Nanobody replacements against a Mumia PadR family regulator

The target was a DNA-binding PadR family transcriptional regulator from Mumia: MRTTEFDTPFGPRSGPKTRRRDHRGHGRGRGRGPGGPGFGPGGAPFGGPEFGAPGFGGRRRGGPRARRGDVLLAVLSVLGDEPTNGYGVIGAVAERTDGRWRPSPGSIYPVLRRLEEGDLVMSDEDGTFSLTESGRAFLADRADDVAKVWASTEPSSQAAEDLHSGIRKLARAARQVAEDGTDDQRARAAEALDEARKTLYGILAE

The starting nanobody, numbered sequentially rather than by an antibody scheme, was: QVQLVESGGGLVQAGGSLRLSCAASGSIDSDGTMGWYRQAPGKQRELVAAIIYNMFINYADSVKGRFTLSRDNAKNTVYLQMNSLKPEDTAVYYCNVPSGGKYWGQGTQVTVSS

Predicted structure:
């Protein structure tokens, strides 16, 4: 009986202990750590726990249940390629979708727990997840559904692709200002982002 | 806190059917995994069937096609319909609501005579 792998919310991770206490220094960003998704627990800094989830590009399934099914299938697909930890799953989803979909730890770890509870996934004491024999069979039986999940993250048009790419580039630039800038530079960047937001809403009103 | 009430076990002849039910009460995550495990004497507890996110069901290979798991979310109850029972199915069947890995039923005995 597997009873202990999910008794600790995020396993043995030390977690980001360096908070905003020492922001005076340059080049001290928390960014993407080696092997991690770059945001740590708590998700993306600019949009909440999940950025680029399936359906962001216009996928029509409706409801949280459909979205969870897509996350579940994506996780199984990633672990079918190779075993990894929860942050590794996040990174692999992001890499496979060219940054269009970066699930948060808050969405991924509950899915991993459910998959382990259902005997599709197992973990070791280091927090490495892998598919069980049942998990591999389950994934194989659903290959078409998995393909649809990955396909749903593709842009529907060149304009949609350009918009998604622009969002990613903007987020990267904003993160660099937040991590490496002075307080005056951060304030000016915040104004620029607010103006961009207003402009985008104006476009929808035309 | 979750409480589990299992029922439906008993003695049945090979080829027969039983329906197990597990009613859960307390703080239940409606999209949490629920399912059944079994343990035969001298063997390790094994998965029989689990429903994940109310969307996917994982069945053990040994029961596929004979057992059907269903869930009634309004009653917080899972059912295991067991058809074409074999003596190898003889075991104590445990309901599991593994939200946090903590909640098991007391078990219900299923005995299949040949």

All structures and effects on binding here were a prediction model's estimates, and none was measured.

The first mutant put glutamate in place of Asp31 in the binder's CDR1 and arginine in place of Pro98 in CDR3, a change predicted to be neutral for binding. Glu31 kept the salt bridge to target Arg68 and, in a shifted pose, traded packing against it for a backbone hydrogen bond to target Arg114. Arg98 lay against target Glu117 as the proline had, while binder Phe56 left target Arg142. Gains and losses apparently cancelled, and the starting design remained the parent sequence.

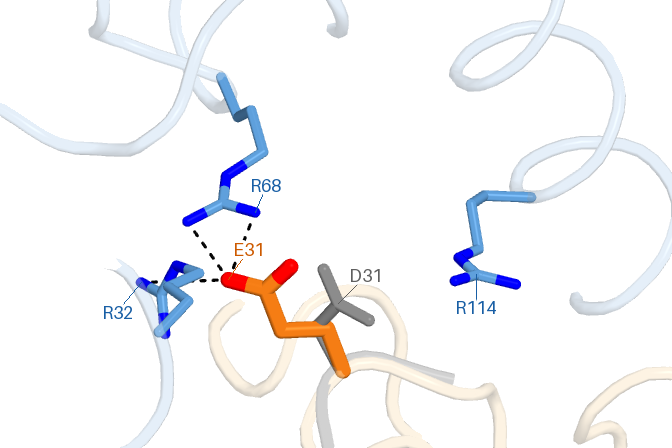
Glutamate (orange) in place of Asp31 (gray), with target Arg32, Arg68 and Arg114 (blue) and the old binder superposed on the new pose. Throughout, dashed lines are the polar contacts of just the one model drawn; some don't hold up in repeat predictions, and the text doesn't count them.

With tyrosine in place of Asp31 and glycine in place of Asn54 in CDR2, the model said the interface weakened. Tyr31 packed against target Arg68 and made a backbone hydrogen bond to Arg114, but the salt bridge was gone and the pose moved. Asn54 had only grazed target Arg65, so the lost charge pair seemed the likelier cause.

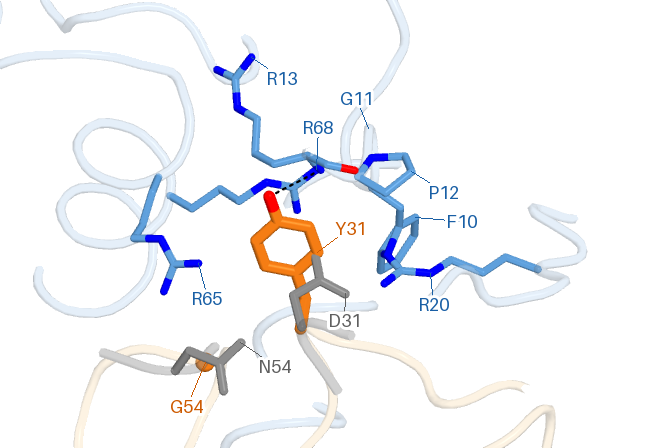
Tyrosine in place of Asp31 and glycine in place of Asn54, with target residues including Arg65 and Arg68 and the old binder superposed on the new pose.

In the mutant with valine in place of Thr33 in CDR1 and alanine in place of Pro98, the predicted interaction was strengthened. Thr33 had hydrogen-bonded to target Glu117 and the backbone of Arg114. Valine, similar in shape but nonpolar, packed against both, and Ala98 kept the proline's contact with Glu117. Binder Met55 lost touch with target Gly69. The aliphatic stems of arginine and glutamate may have suited a methyl better than a hydroxyl, though either replacement could have brought the gain. Both entered the parent sequence.

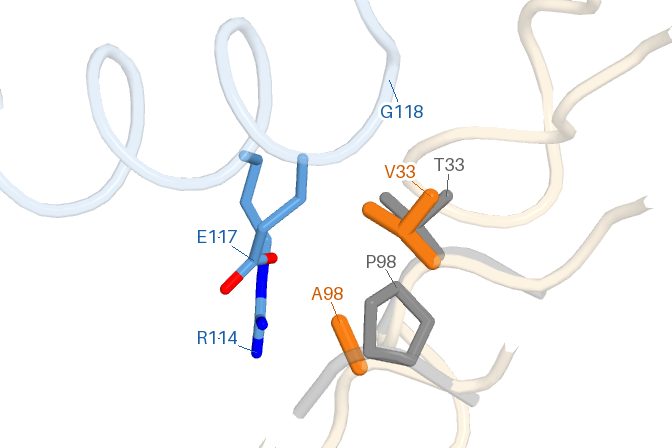
Valine in place of Thr33 and alanine in place of Pro98, with target Arg114, Glu117 and Gly118.

Given phenylalanine in place of Tyr53 and tryptophan in place of Met55, both in CDR2, the model expected greatly diminished binding. Phe53 retained the tyrosine's contacts with target Arg68, Leu72, Val111 and Arg114. Trp55 sat on target Gly69, whereas the methionine had rested on Arg65, and binder Phe56 lost Gly69 as the pose shifted. The bulky indole may have crowded its neighbour, but the missing hydroxyl could not be excluded.

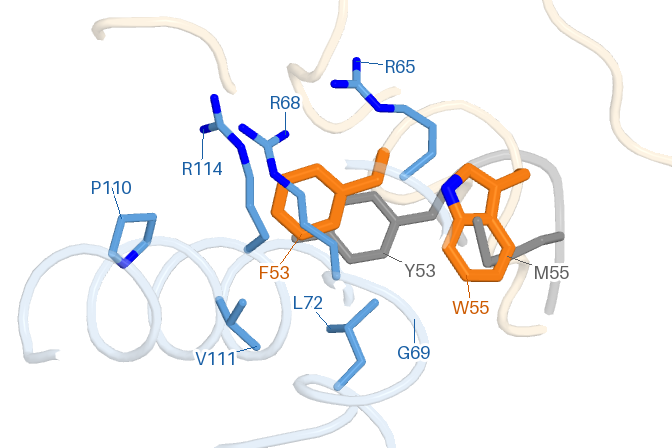
Phenylalanine in place of Tyr53 and tryptophan in place of Met55, with target Arg65, Arg68, Gly69, Leu72 and Arg114.

Putting tyrosine in place of Gly32 in CDR1 and glutamine in place of Ile57 in CDR2 was predicted to hurt binding badly. Tyr32 only brushed target Arg114, as glycine had. Ile57 had been at the fringe of target Phe138 and Arg142, and Gln57 added a backbone hydrogen bond to the latter. These contacts did not explain the loss.

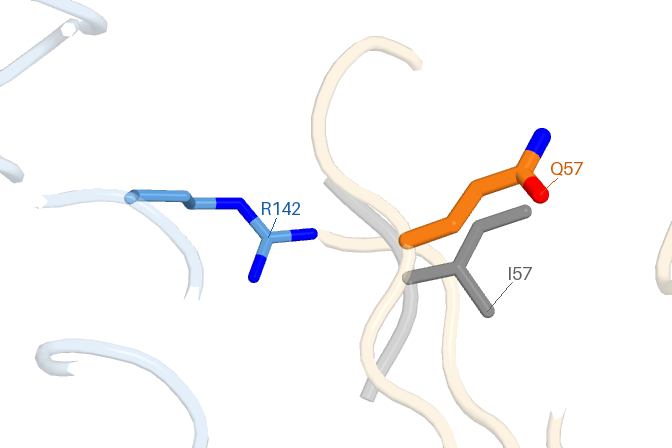
Glutamine in place of Ile57, with target Arg142.

Threonine in place of Val33, with proline in place of Ile57, weakened the modelled interface. The restored threonine found no lasting partner, while Pro57 made a backbone hydrogen bond to target Arg142. The binder shifted and gained contacts through Asp31 and Met55, but its Ile52 and Asn58 let go of target Gly118, and its Leu47 left target Asp119. That looser hold on the end of the target helix plausibly outweighed the gains.

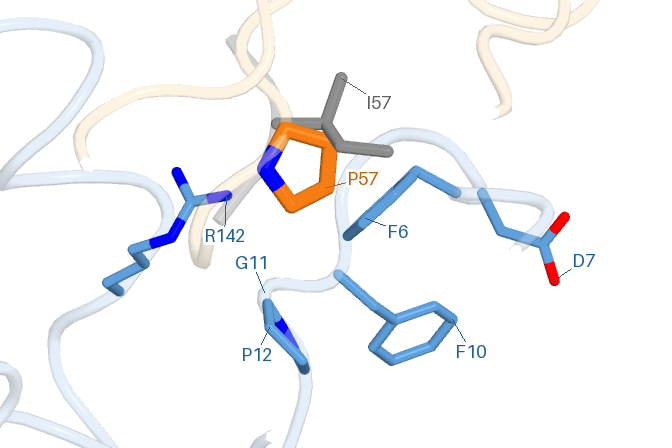
Proline in place of Ile57, with target residues including Phe6, Phe10 and Arg142 and the old binder superposed on the new pose.

In the mutant with valine in place of Tyr53 and leucine in place of Asn58 in CDR2, the computed interaction was much weakened. The shorter Val53 no longer reached target Val111. Leu58 kept the contact with target Leu120 and added Phe138, but could not reproduce the asparagine's hydrogen bond to the target Gly118 backbone. The pose changed, and new polar contacts from binder Asp31 and Tyr37 evidently did not compensate.

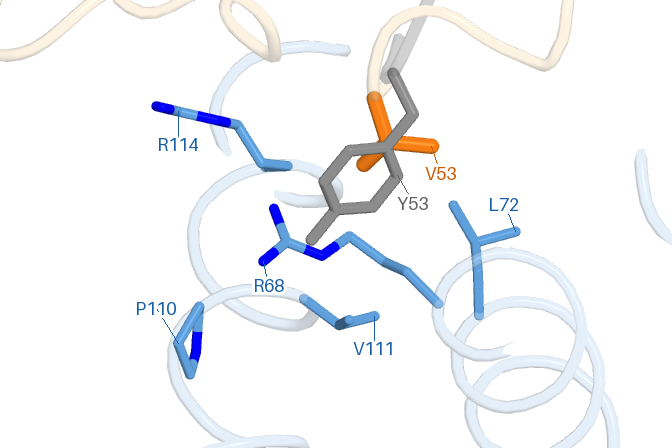
Valine in place of Tyr53, with target Arg68, Leu72, Pro110, Val111 and Arg114.

Given threonine in place of Asn58 and isoleucine in place of Lys102 in CDR3, the model expected sharply diminished binding. Neither residue at 102 engaged the target steadily. Thr58, like the leucine before it, lay against target Leu120 and Phe138 without bonding to Gly118, suggesting that the amide's reach mattered more than polarity alone. The salt bridge from binder Asp29 to target Arg114 also disappeared, along with some packing by binder Tyr53 and Met55.

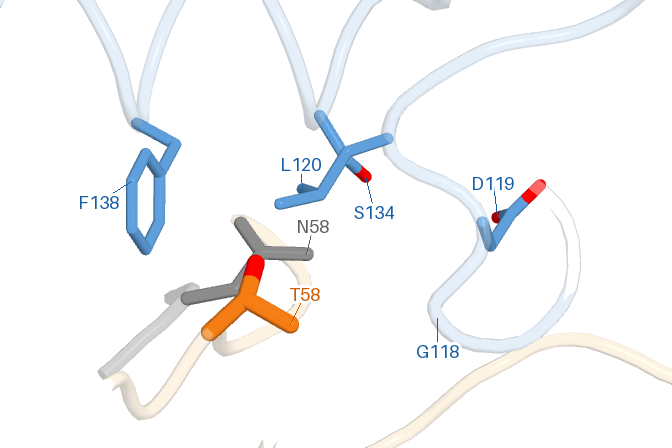
Threonine in place of Asn58, with target Gly118, Leu120, Ser134 and Phe138.

Leucine in place of Ile57, together with isoleucine in place of Asn96 in CDR3, severely hurt predicted binding. Leu57 gained the backbone hydrogen bond to target Arg142, binder Asn58 gained one to target Ser134, and position 96 had no steady contact before or after. Nothing at the interface accounted for the result, so the cost may have lain within the nanobody.

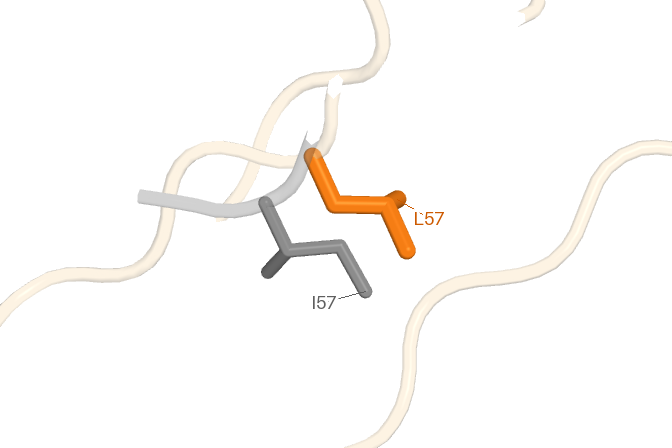
Leucine in place of Ile57, with no target residue near enough to be drawn.

Lysine in place of Ala50 and methionine in place of Phe56, both in CDR2, greatly weakened the interface according to the model, which could not place this mutant reliably. In the parent sequence, Ala50 had just reached target Gly118, and Phe56 had covered target Gly69, Leu72, Leu73 and Phe138. Taking the ring off that hydrophobic patch could have been responsible, as could forcing a long, charged side chain into the interface.

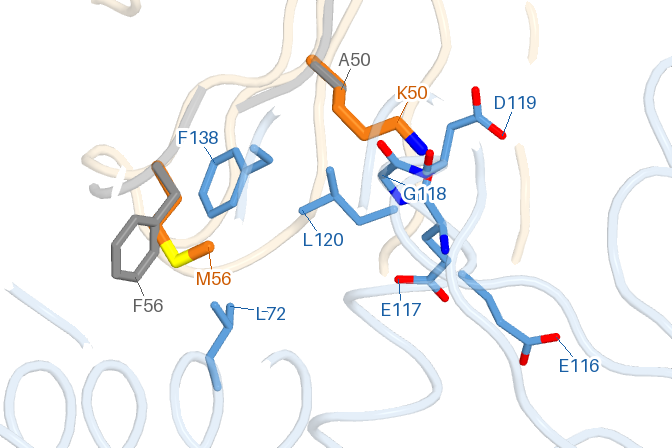
Lysine in place of Ala50 and methionine in place of Phe56, superposed on the parent's pose, with target Leu72, Gly118, Leu120 and Phe138.

In the mutant with valine in place of Ile52 and lysine in place of Asn54, again in CDR2, the predicted interaction was far weaker. Ile52 had spanned target Arg114, Gly118 and Leu120, whereas valine, one carbon smaller, reached only Arg114. Lys54 brought a positive charge close to target Arg65. Lost packing and repulsion may both have contributed.

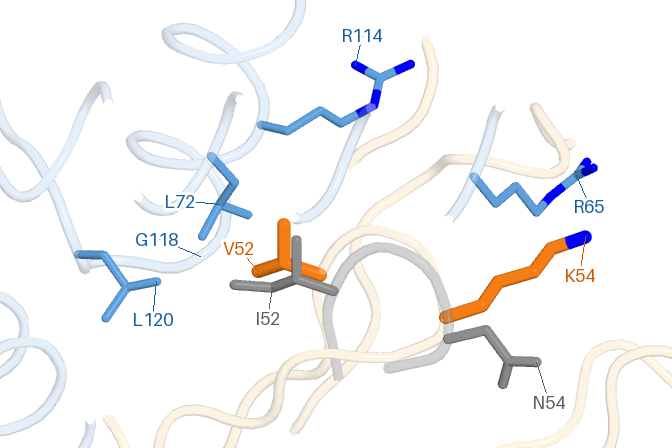
Valine in place of Ile52 and lysine in place of Asn54, with target Arg65, Arg114, Gly118 and Leu120.

Given leucine in place of Val33 and alanine in place of Gly101 in CDR3, the model expected diminished binding. Position 101 still had no regular partner. Leu33 rested on target Gly118 instead of Arg114 and Glu117, and the binder moved, making some new contacts but breaking its Asn58 hydrogen bond to Gly118. Leucine was probably too large for the niche that valine had filled.

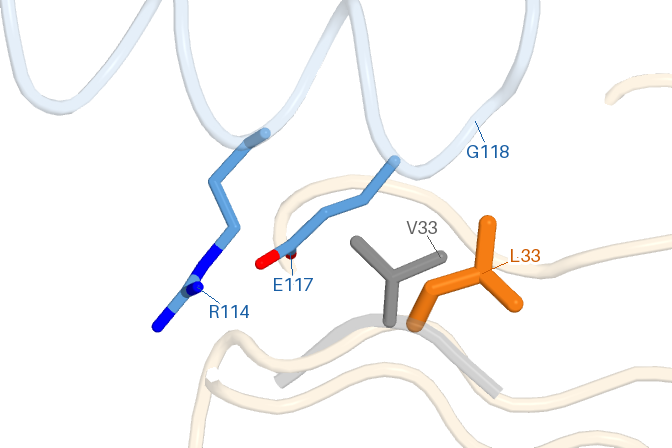
Leucine in place of Val33, with target Arg114, Glu117 and Gly118.

Putting leucine in place of Tyr53 and arginine in place of Lys102 helped predicted binding. Leu53 gave up target Val111 but held Arg68, Leu72 and Arg114, so an aromatic ring was apparently dispensable. Where the lysine had found no stable partner, Arg102 hydrogen-bonded to the backbone of target Glu117, and binder Asp31 gained a salt bridge to target Arg114. Arginine's guanidinium is well suited to carbonyls exposed at a helix end, though the two replacements were not tested apart. Both joined the parent sequence.

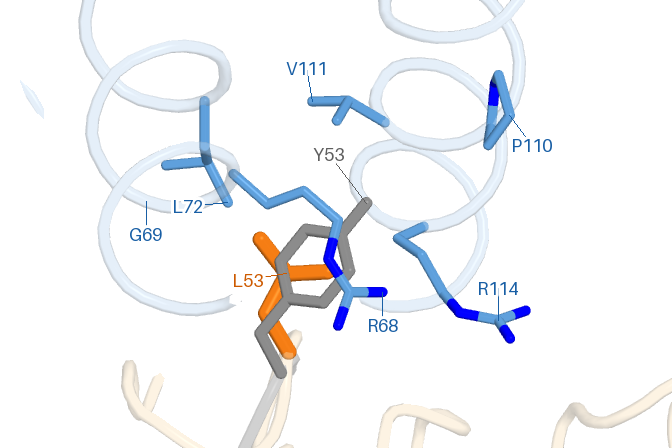
Leucine in place of Tyr53, with target Arg68, Leu72, Val111 and Arg114.

The model said that tyrosine in place of Gly32, with glutamate in place of Asn54, weakened the interface. Glu54 turned a glancing contact with target Arg65 into a salt bridge, but Tyr32 made no lasting contact and binder Asp29 lost its bridge to target Arg114. Both mutants carrying Tyr32 had now fared poorly, hinting that CDR1 could not easily accommodate a large side chain there.

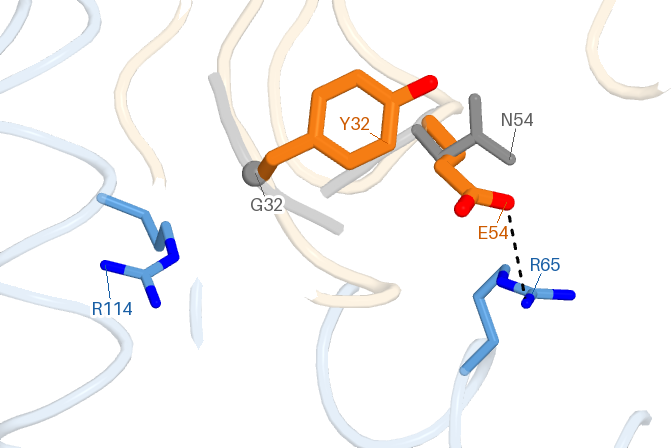
Tyrosine in place of Gly32 and glutamate in place of Asn54, with target Arg65 and Arg114.

In the mutant with alanine in place of Gly32 and glycine in place of Asn54, the modelled interaction was preserved. Ala32 skimmed target Arg114 as glycine had, and Gly54 made a backbone hydrogen bond to target Arg65. Small residues seemed tolerated at both positions without clear benefit, and the parent sequence stood.

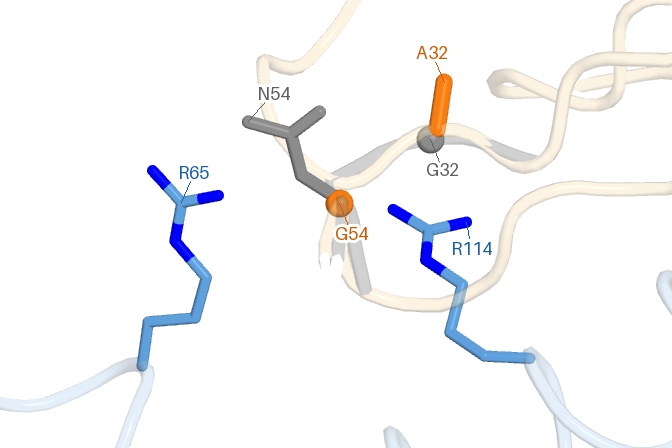
Alanine in place of Gly32 and glycine in place of Asn54, with target Arg65 and Arg114.

Given glutamate in place of Met55 and glutamine in place of Ser99 in CDR3, the model expected improved binding. The methionine, which in this parent lay against target Gly69, gave way to a salt bridge with target Arg67, a natural match for an arginine-rich stretch. Unlike the serine, Gln99 lightly touched target Arg114 and Glu117, and its neighbour Gly100 gained a backbone hydrogen bond to Glu117. Either loop could have supplied the gain, and both replacements were carried forward.

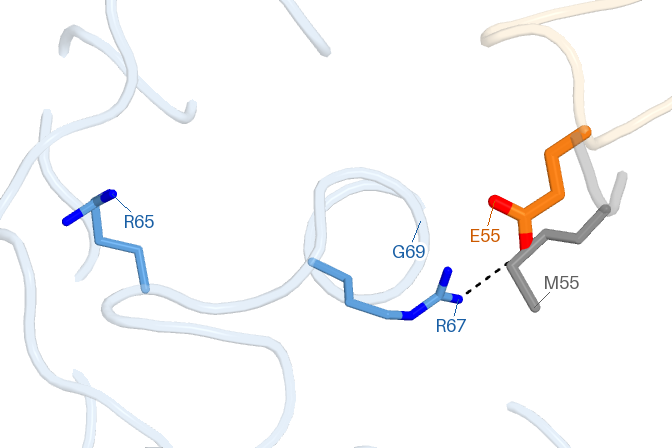
Glutamate in place of Met55, with target Arg65, Arg67 and Gly69.

Tyrosine in place of Glu55, with aspartate in place of Gln99, was predicted to hurt binding. Tyr55 lost the salt bridge to target Arg67 and found nothing steady in return, while Asp99 formed one with target Arg114. Since binder Asp29 and Asp31 already paired with that arginine, another carboxylate may have added too little to cover the loss.

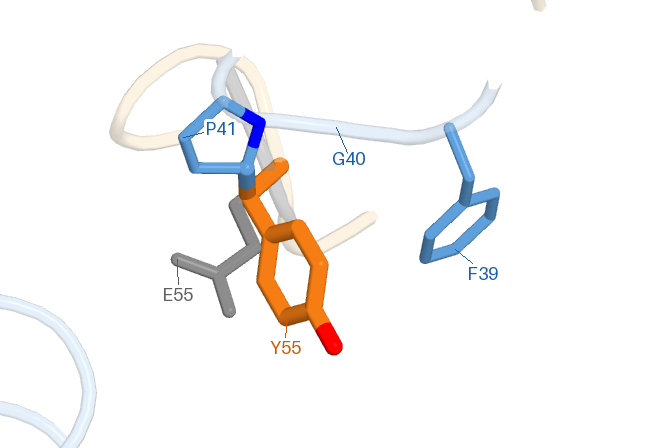
Tyrosine in place of Glu55, with target Phe39, Gly40 and Pro41 and the old binder superposed on the new pose.

The best design therefore carried Val33, Leu53, Glu55, Ala98, Gln99 and Arg102. It was predicted to bind far better than the starting nanobody, through a confidently modelled interface, and its sequence was: QVQLVESGGGLVQAGGSLRLSCAASGSIDSDGVMGWYRQAPGKQRELVAAIILNEFINYADSVKGRFTLSRDNAKNTVYLQMNSLKPEDTAVYYCNVAQGGRYWGQGTQVTVSS

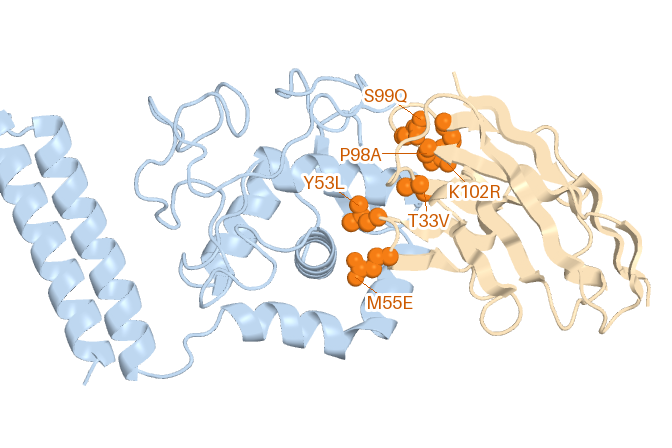
The final complex, with the target in pale blue, the binder in pale orange and the side chains that differ from the start as orange spheres.

Overall, the predictions favored a binder with a hydrophobic centre and acidic edges. In CDR2, Phe56 covered target Gly69, Leu72, Leu73 and Phe138, Ile52 stretched from target Arg114 to Leu120, and leucine sufficed at 53 against target Arg68, Leu72 and Arg114. In CDR1, compact Val33 fitted against target Arg114 and Glu117. Around this centre, binder Asp29, Asp31 and Glu55 met the target's Arg114, Arg68 and Arg67, while framework Lys64 paired with target Asp141. The helix end at target Glu117 and Gly118 took hydrogen bonds from binder Asn58, Arg102 and the Gly100 backbone.

Because replacements came in pairs, the warnings were tentative. The predictions disfavored mutants that removed the binder's negative charge at 31 or 55, put lysine at 54 beside target Arg65, added much bulk at 32 or 50, enlarged Val33, shortened Ile52, placed an aromatic ring at 55, or replaced Phe56, Ile57 or Asn58. A new hydrogen bond or salt bridge was no guarantee of better predicted binding, and the favored designs made their gains while keeping the Ile52 and Phe56 core and the Asn58 hydrogen bond in place.